The target was an insect RNA helicase, possibly a single domain of it. Its site consisted of exposed strands, flanked by hydrophobic helix residues and charged loops.

Target sequence: MYESETGLNFHELELDDRLLRDIARLGWISPTLVQEKAIPFLLEGKDVLIRARTGSGKTAAFAIPIIQNVLRYKREAEVRETTVLVMAPSQDLCHQIAKVFANLTYSFGPMLRIVDLS

Starting minibinder, 79 residues: DDDDLILVRNFLLVDPETGETARVIQVRILPDDDGGKGMPTEVKPRFISDNPDDWDPDRLQVTLRDRDGNVRTVTVDLN

Predicted complex (target, then binder):
Amino acid sequence: MYESETGLNFHELELDDRLLRDIARLGWISPTLVQEKAIPFLLEGKDVLIRARTGSGKTAAFAIPIIQNVLRYKREAEVRETTVLVMAPSQDLCHQIAKVFANLTYSFGPMLRIVDLS
Amino acid sequence: DDDDLILVRNFLLVDPETGETARVIQVRILPDDDGGKGMPTEVKPRFISDNPDDWDPDRLQVTLRDRDGNVRTVTVDLN
């Protein structure tokens, strides 16, 4: 029952300090296995397919790198718009995902806007 | 079991006149069930699972083409 084999901490990823603060506030120290595997590919902007159980931390596995990439893209001079669209099969899941994004973006205030269309 | 499939795709849209870009990151969450009439696109993602026995990089193929001709291919097995 180990969350990580390598001892990797979120702090060792090159994440925005505000994002790290929000992660720490949620009590998250080490990525789960699925997070450890997915986050690097997603940070590189690669397309990823994740197969993961309930309770594996799967929402954070894509939310953390997506938030980091949005912040990076907003600083790029040639990028005028960045949009994240999350499509889930139920309203309850949409709501749960929106809560995770809201918790992870708390320190950014109005810089990042989240809209739940469920 | 009760696994979900989460497909993350990255799109780059380029204004041909100004070279300005817009980025779209799409997340589609699909139940891992028998209803595999699904995604008509071809994408070749890195397959990530919390179970090492599930690693099969050739299961899903989806191809995305944006307006400026950028192409990404991902394989998706939707049964």

The binder's first strand paired with the target backbone from Val48 to Ala52, and its second from Glu78 to Met87. All structures and shifts in binding were computed, and none was checked by experiment.

Round 1 put glutamate in place of Asp4, tryptophan in place of Ile6, glutamate in place of Asp50 and phenylalanine in place of Leu60. Predicted binding was far weaker, and the binder could not be placed reliably. Ile6 had rested against target Lys58 and Phe62, where tryptophan may have been too bulky, though no edit was isolated.

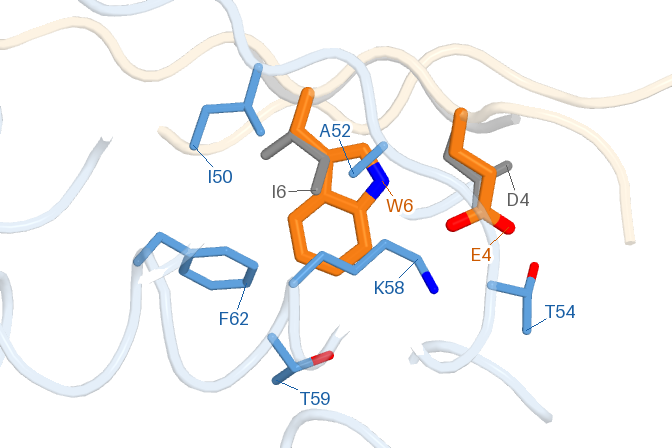
Tryptophan at 6 and glutamate at 4 near target Ala52, Lys58 and Phe62, with old side chains gray, new ones orange and target residues blue. Only one of the repeated predictions is pictured each time, with dashes for its possible hydrogen bonds; the discussion ignores those that don't recur across predictions.

With methionine in place of Asp4 and valine in place of Leu60, round 2 left predicted binding about level. The pose shifted, and position 4 exchanged its salt bridge to target Lys58 for contact with target Leu93, perhaps an even trade. Neither edit was kept.

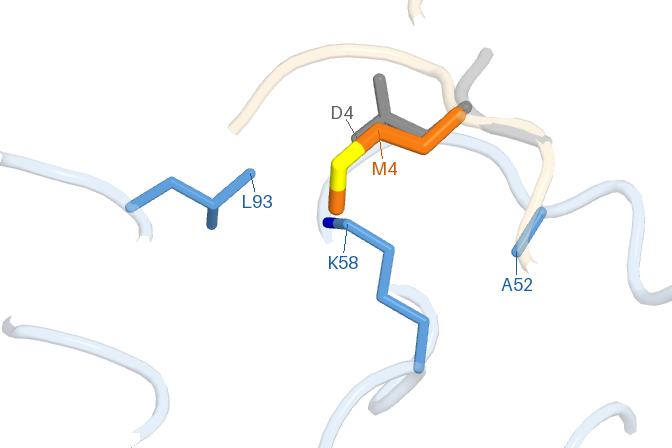
Methionine in place of Asp4, with target Ala52, Lys58 and Leu93.

Round 3 tried glycine in place of Gln26 and aspartate in place of Pro31. The modelled interface deteriorated sharply, leaving no dependable pose. The original residues had touched target Met87 and Pro89, respectively, and flexible glycine may also have loosened the second strand.

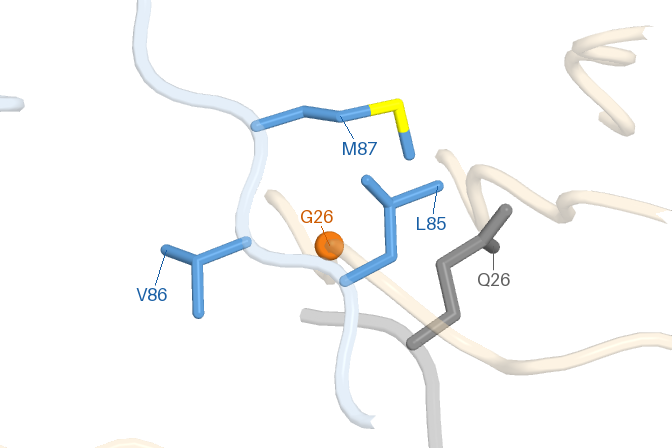
Glycine in place of Gln26, overlaid on the earlier pose beside target Leu85, Val86 and Met87.

Round 4 combined valine in place of Thr21, glutamine in place of Ala22, threonine in place of Phe47 and aspartate in place of Leu64. Predicted binding hardly moved, and the baseline stood. In a shifted pose, added packing against target Val79 and Glu81 may have offset the loss of Thr21's side-chain hydrogen bond and Phe47's contact with target Leu49.

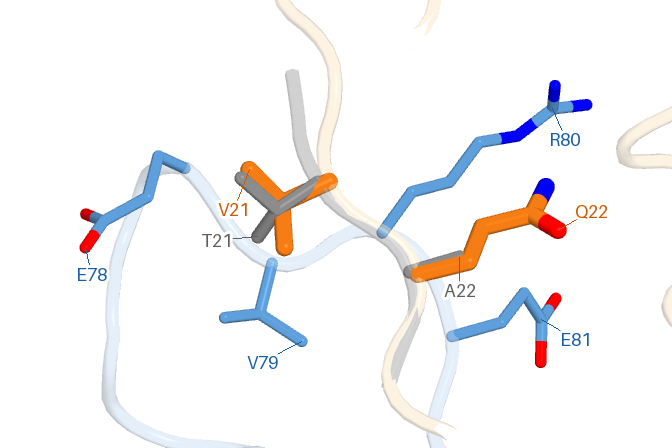
Valine at 21 and glutamine at 22, beside target Glu78 through Glu81.

Isoleucine in place of Arg28, alone in round 5, weakened predicted binding. Arginine had lain against target Met87, which the shorter side chain only grazed, and binder Leu7 lost contact with target Leu49. Either loss may have mattered in this background.

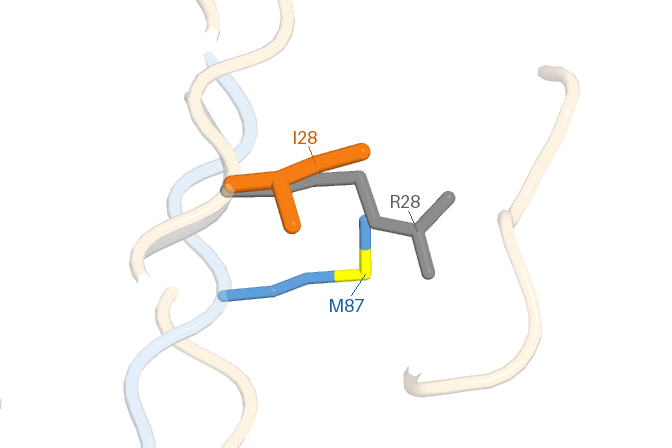
Isoleucine in place of Arg28, beside target Met87.

Round 6 brought arginine in place of Ala22 and isoleucine in place of Gln26. The modelled interface improved, making this the baseline. Arg22 formed a salt bridge with target Glu81, while Ile26, a hydrophobic residue suited to strands, met target Leu85 instead of Met87. The pose shifted at the expense of some contacts with target Arg80. Either edit could have supplied the gain.

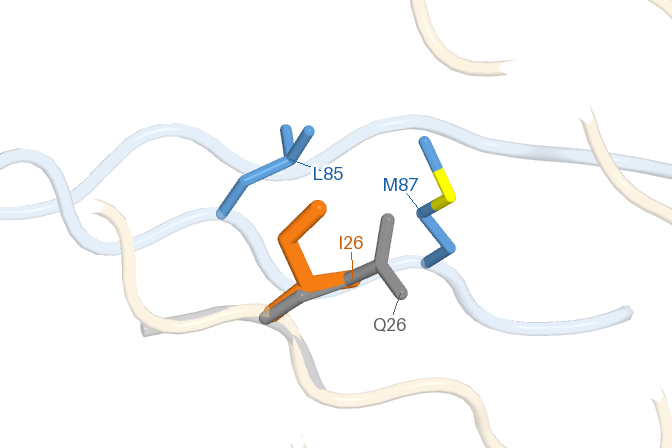
Isoleucine in place of Gln26, with target Leu85 and Met87.

In round 7, glutamine in place of Arg72 made predicted binding much stronger and was carried forward. Arginine had packed against target Leu117 and hydrogen-bonded to its backbone, whereas glutamine scarcely reached it, so local contacts did not explain the gain. The binder may have settled better elsewhere: its Glu20 and Thr21 recovered contacts with target Arg80, and its Val8 gained packing against target Val48.

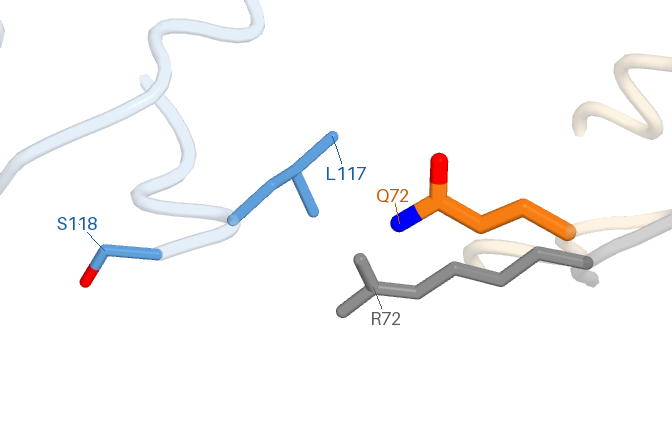
Glutamine in place of Arg72, near target Leu117 and Ser118.

Round 8 used isoleucine in place of Val8 and alanine in place of Val27. Predicted binding was essentially unchanged, and the pair was dropped. Both positions kept their backbone pairing. Ile8 reached target Phe62 as binder Ile29 lost it, and Ala27 still touched target Phe62 and Val86.

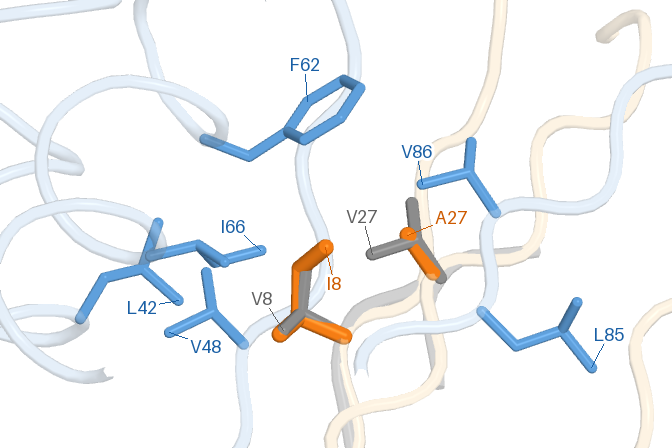
Alanine at 27 and isoleucine at 8, among target Leu42, Val48, Phe62 and Val86.

Round 9 introduced lysine in place of Leu7, glycine in place of Val8, leucine in place of Ile25 and methionine in place of Asp32. The modelled interface deteriorated greatly. Position 8 lost its packing against target Leu42 and Val48, position 25 left target Ile66, and position 32 lost its salt bridge to target Arg51. The first strand also changed backbone partners, suggesting that hydrophobic side chains had helped hold its register.

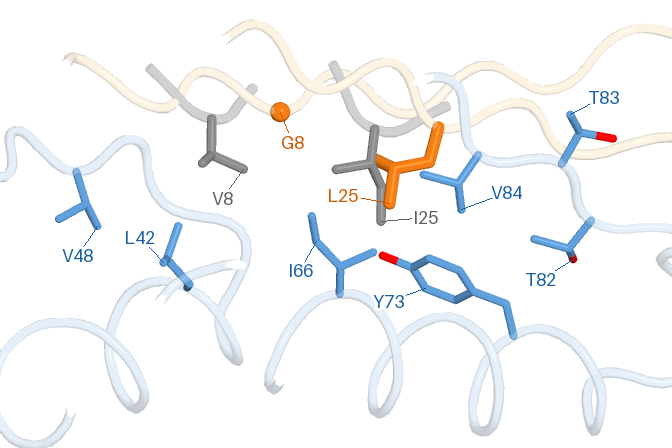
Leucine at 25 and glycine at 8, with target Leu42, Val48, Ile66 and Val84.

Round 10 put serine in place of Asp1, glutamine in place of Leu13, aspartate in place of Glu17 and isoleucine in place of Arg28. Predicted binding was stronger, and all four entered the baseline. None made a firm contact, but binder Ile29 gained target Ala88 and Leu93, and binder Trp55 reached target Arg80. Since Ile28 alone had been unfavorable earlier, the benefit probably depended on its companions or the changed baseline.

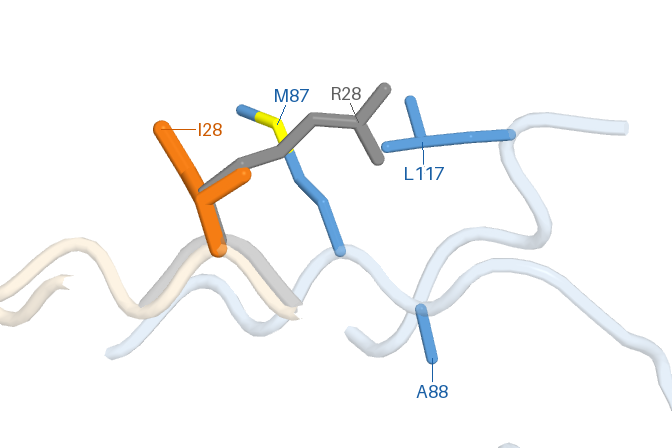
Isoleucine in place of Arg28, near target Met87, Ala88 and Leu117.

Threonine in place of Leu5, methionine in place of Asn10, glutamine in place of Arg23 and valine in place of Ile29 made up round 11. Predicted binding weakened. Methionine could not reproduce Asn10's side-chain hydrogen bonds to target Gly45, Lys46 and Asp47. Thr5 left target Arg51, and Val29 fell short of target Phe62. Any of these losses could have contributed.

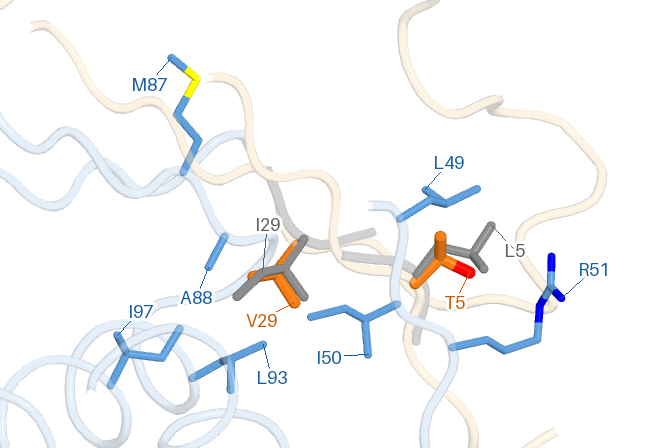
Valine at 29 and threonine at 5, with target Leu49, Arg51, Ala88 and Leu93.

Round 12 tested glutamate in place of Asp3, leucine in place of Arg23, alanine in place of Ile26 and phenylalanine in place of Ile28. Predicted binding fell steeply. The edited positions offered little explanation, since they largely kept their contacts and Phe28 added packing against target Met87. Elsewhere, binder Thr21 lost its hydrogen bonds to target Glu78.

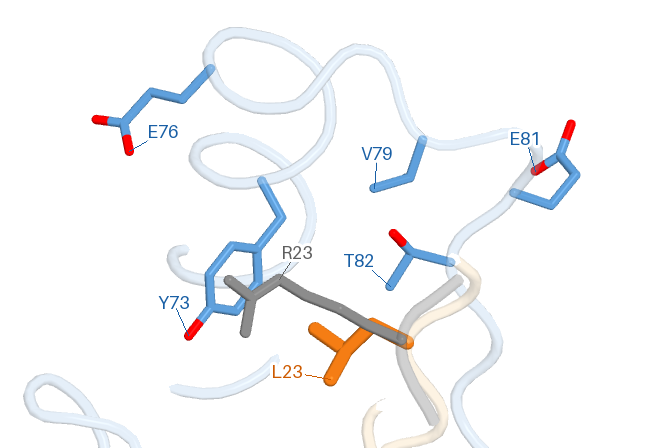
Leucine in place of Arg23, beside target Tyr73, Glu81 and Thr82.

Histidine in place of Arg23, in round 13, made little difference to predicted binding and was not retained. It preserved the backbone pairing and the packing against target Tyr73 and Thr82, suggesting that arginine's charge was dispensable there.

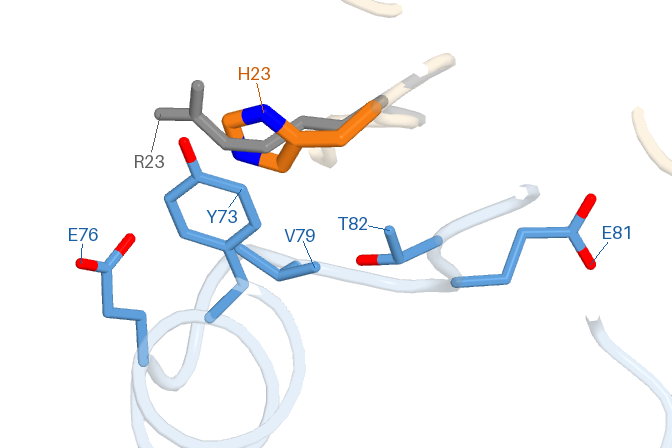
Histidine in place of Arg23, beside target Tyr73, Val79 and Thr82.

Round 14 paired valine in place of Ile6 with asparagine in place of Asp77. The modelled interface held steady, as did the baseline. Val6 gave up target Lys58 but kept target Phe62 and its backbone pairing. Position 77 bonded to target Arg113 through its backbone, which asparagine preserved.

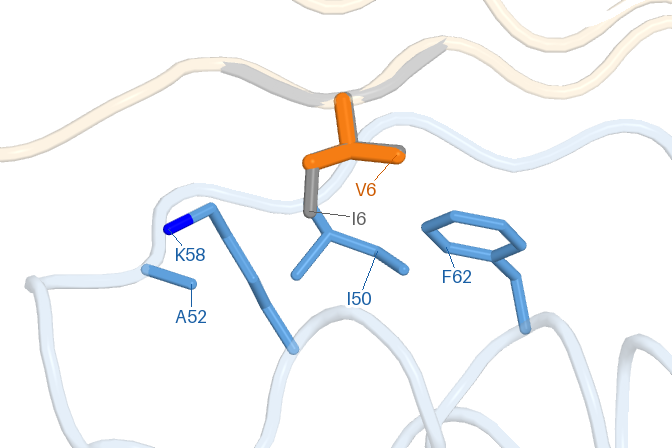
Valine in place of Ile6, with target Ile50, Lys58 and Phe62.

With phenylalanine in place of Ile26, round 15 gave weaker predicted binding. The ring packed against target Leu85 and Met87, which isoleucine had only brushed in this baseline, but binder Val62 and Val74 lost Met87. The larger side chain may have gained its contacts by displacing its neighbours.

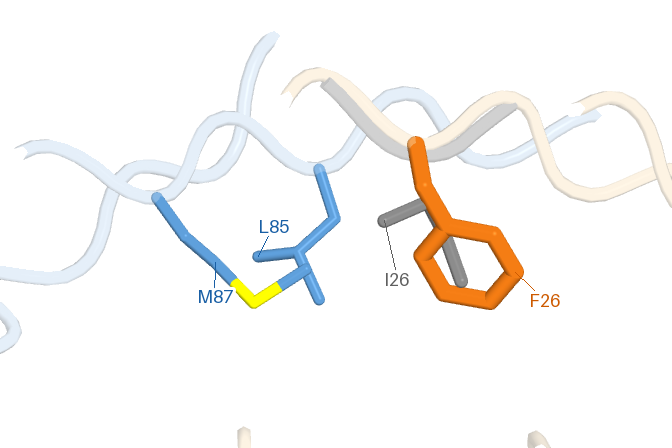
Phenylalanine in place of Ile26, with target Leu85 and Met87.

Round 16 placed lysine in place of Gly19, isoleucine in place of Leu30, tryptophan in place of Asp77 and tyrosine in place of Leu78. The modelled interface deteriorated severely. The pose shifted, positions 77 and 78 lost their backbone hydrogen bonds to target Arg113, and binder Trp55 and Asp56 left target Arg80. The adjacent aromatics may have fitted poorly, though neither was tested alone.

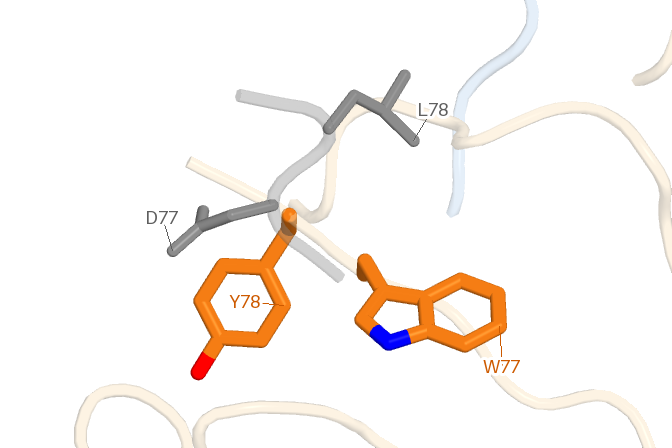
Tyrosine at 78 and tryptophan at 77, with the old binder overlaid on the new pose.

The best design was the one from round 10, with far stronger predicted binding than the start. It carried Ser1, Gln13, Asp17, Arg22, Ile26, Ile28 and Gln72.

Final sequence: SDDDLILVRNFLQVDPDTGETRRVIIVIILPDDDGGKGMPTEVKPRFISDNPDDWDPDRLQVTLRDRDGNVQTVTVDLN

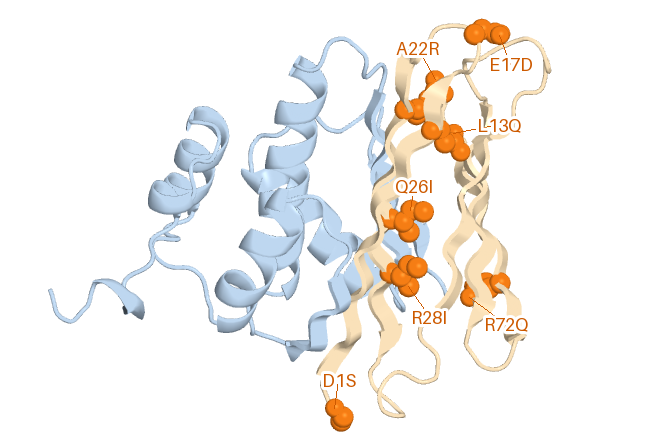
The final complex, with the target pale blue, the binder pale orange and side chains changed from the start as orange spheres.

Overall, the predictions favored two binder strands paired in register with the target backbone, supported by aliphatic side chains. Binder Ile6, Val27 and Ile29 gathered around target Phe62, Val8 met target Leu42, and Ile25 met target Ile66. Binder Val62, Val74 and Val76 covered the target patch around Leu85 and Met87. At the edges, the favored design used polar groups: Asn10 for target Gly45 through Asp47, Thr21 for target Glu78, Arg22 for target Glu81, and acidic residues for target Arg51 and Arg80. Position 72 was better as glutamine than arginine, position 23 accepted arginine or histidine against target Tyr73, and modest aliphatic changes at 6, 8 and 27 were tolerated.

The predictions disfavored phenylalanine at binder position 26. With less certainty, because these came in combined edits, they also argued against glycine in either pairing strand, tryptophan at 6, removal of Asn10's hydrogen bonds, and large aromatics at 77 and 78, where the backbone held target Arg113.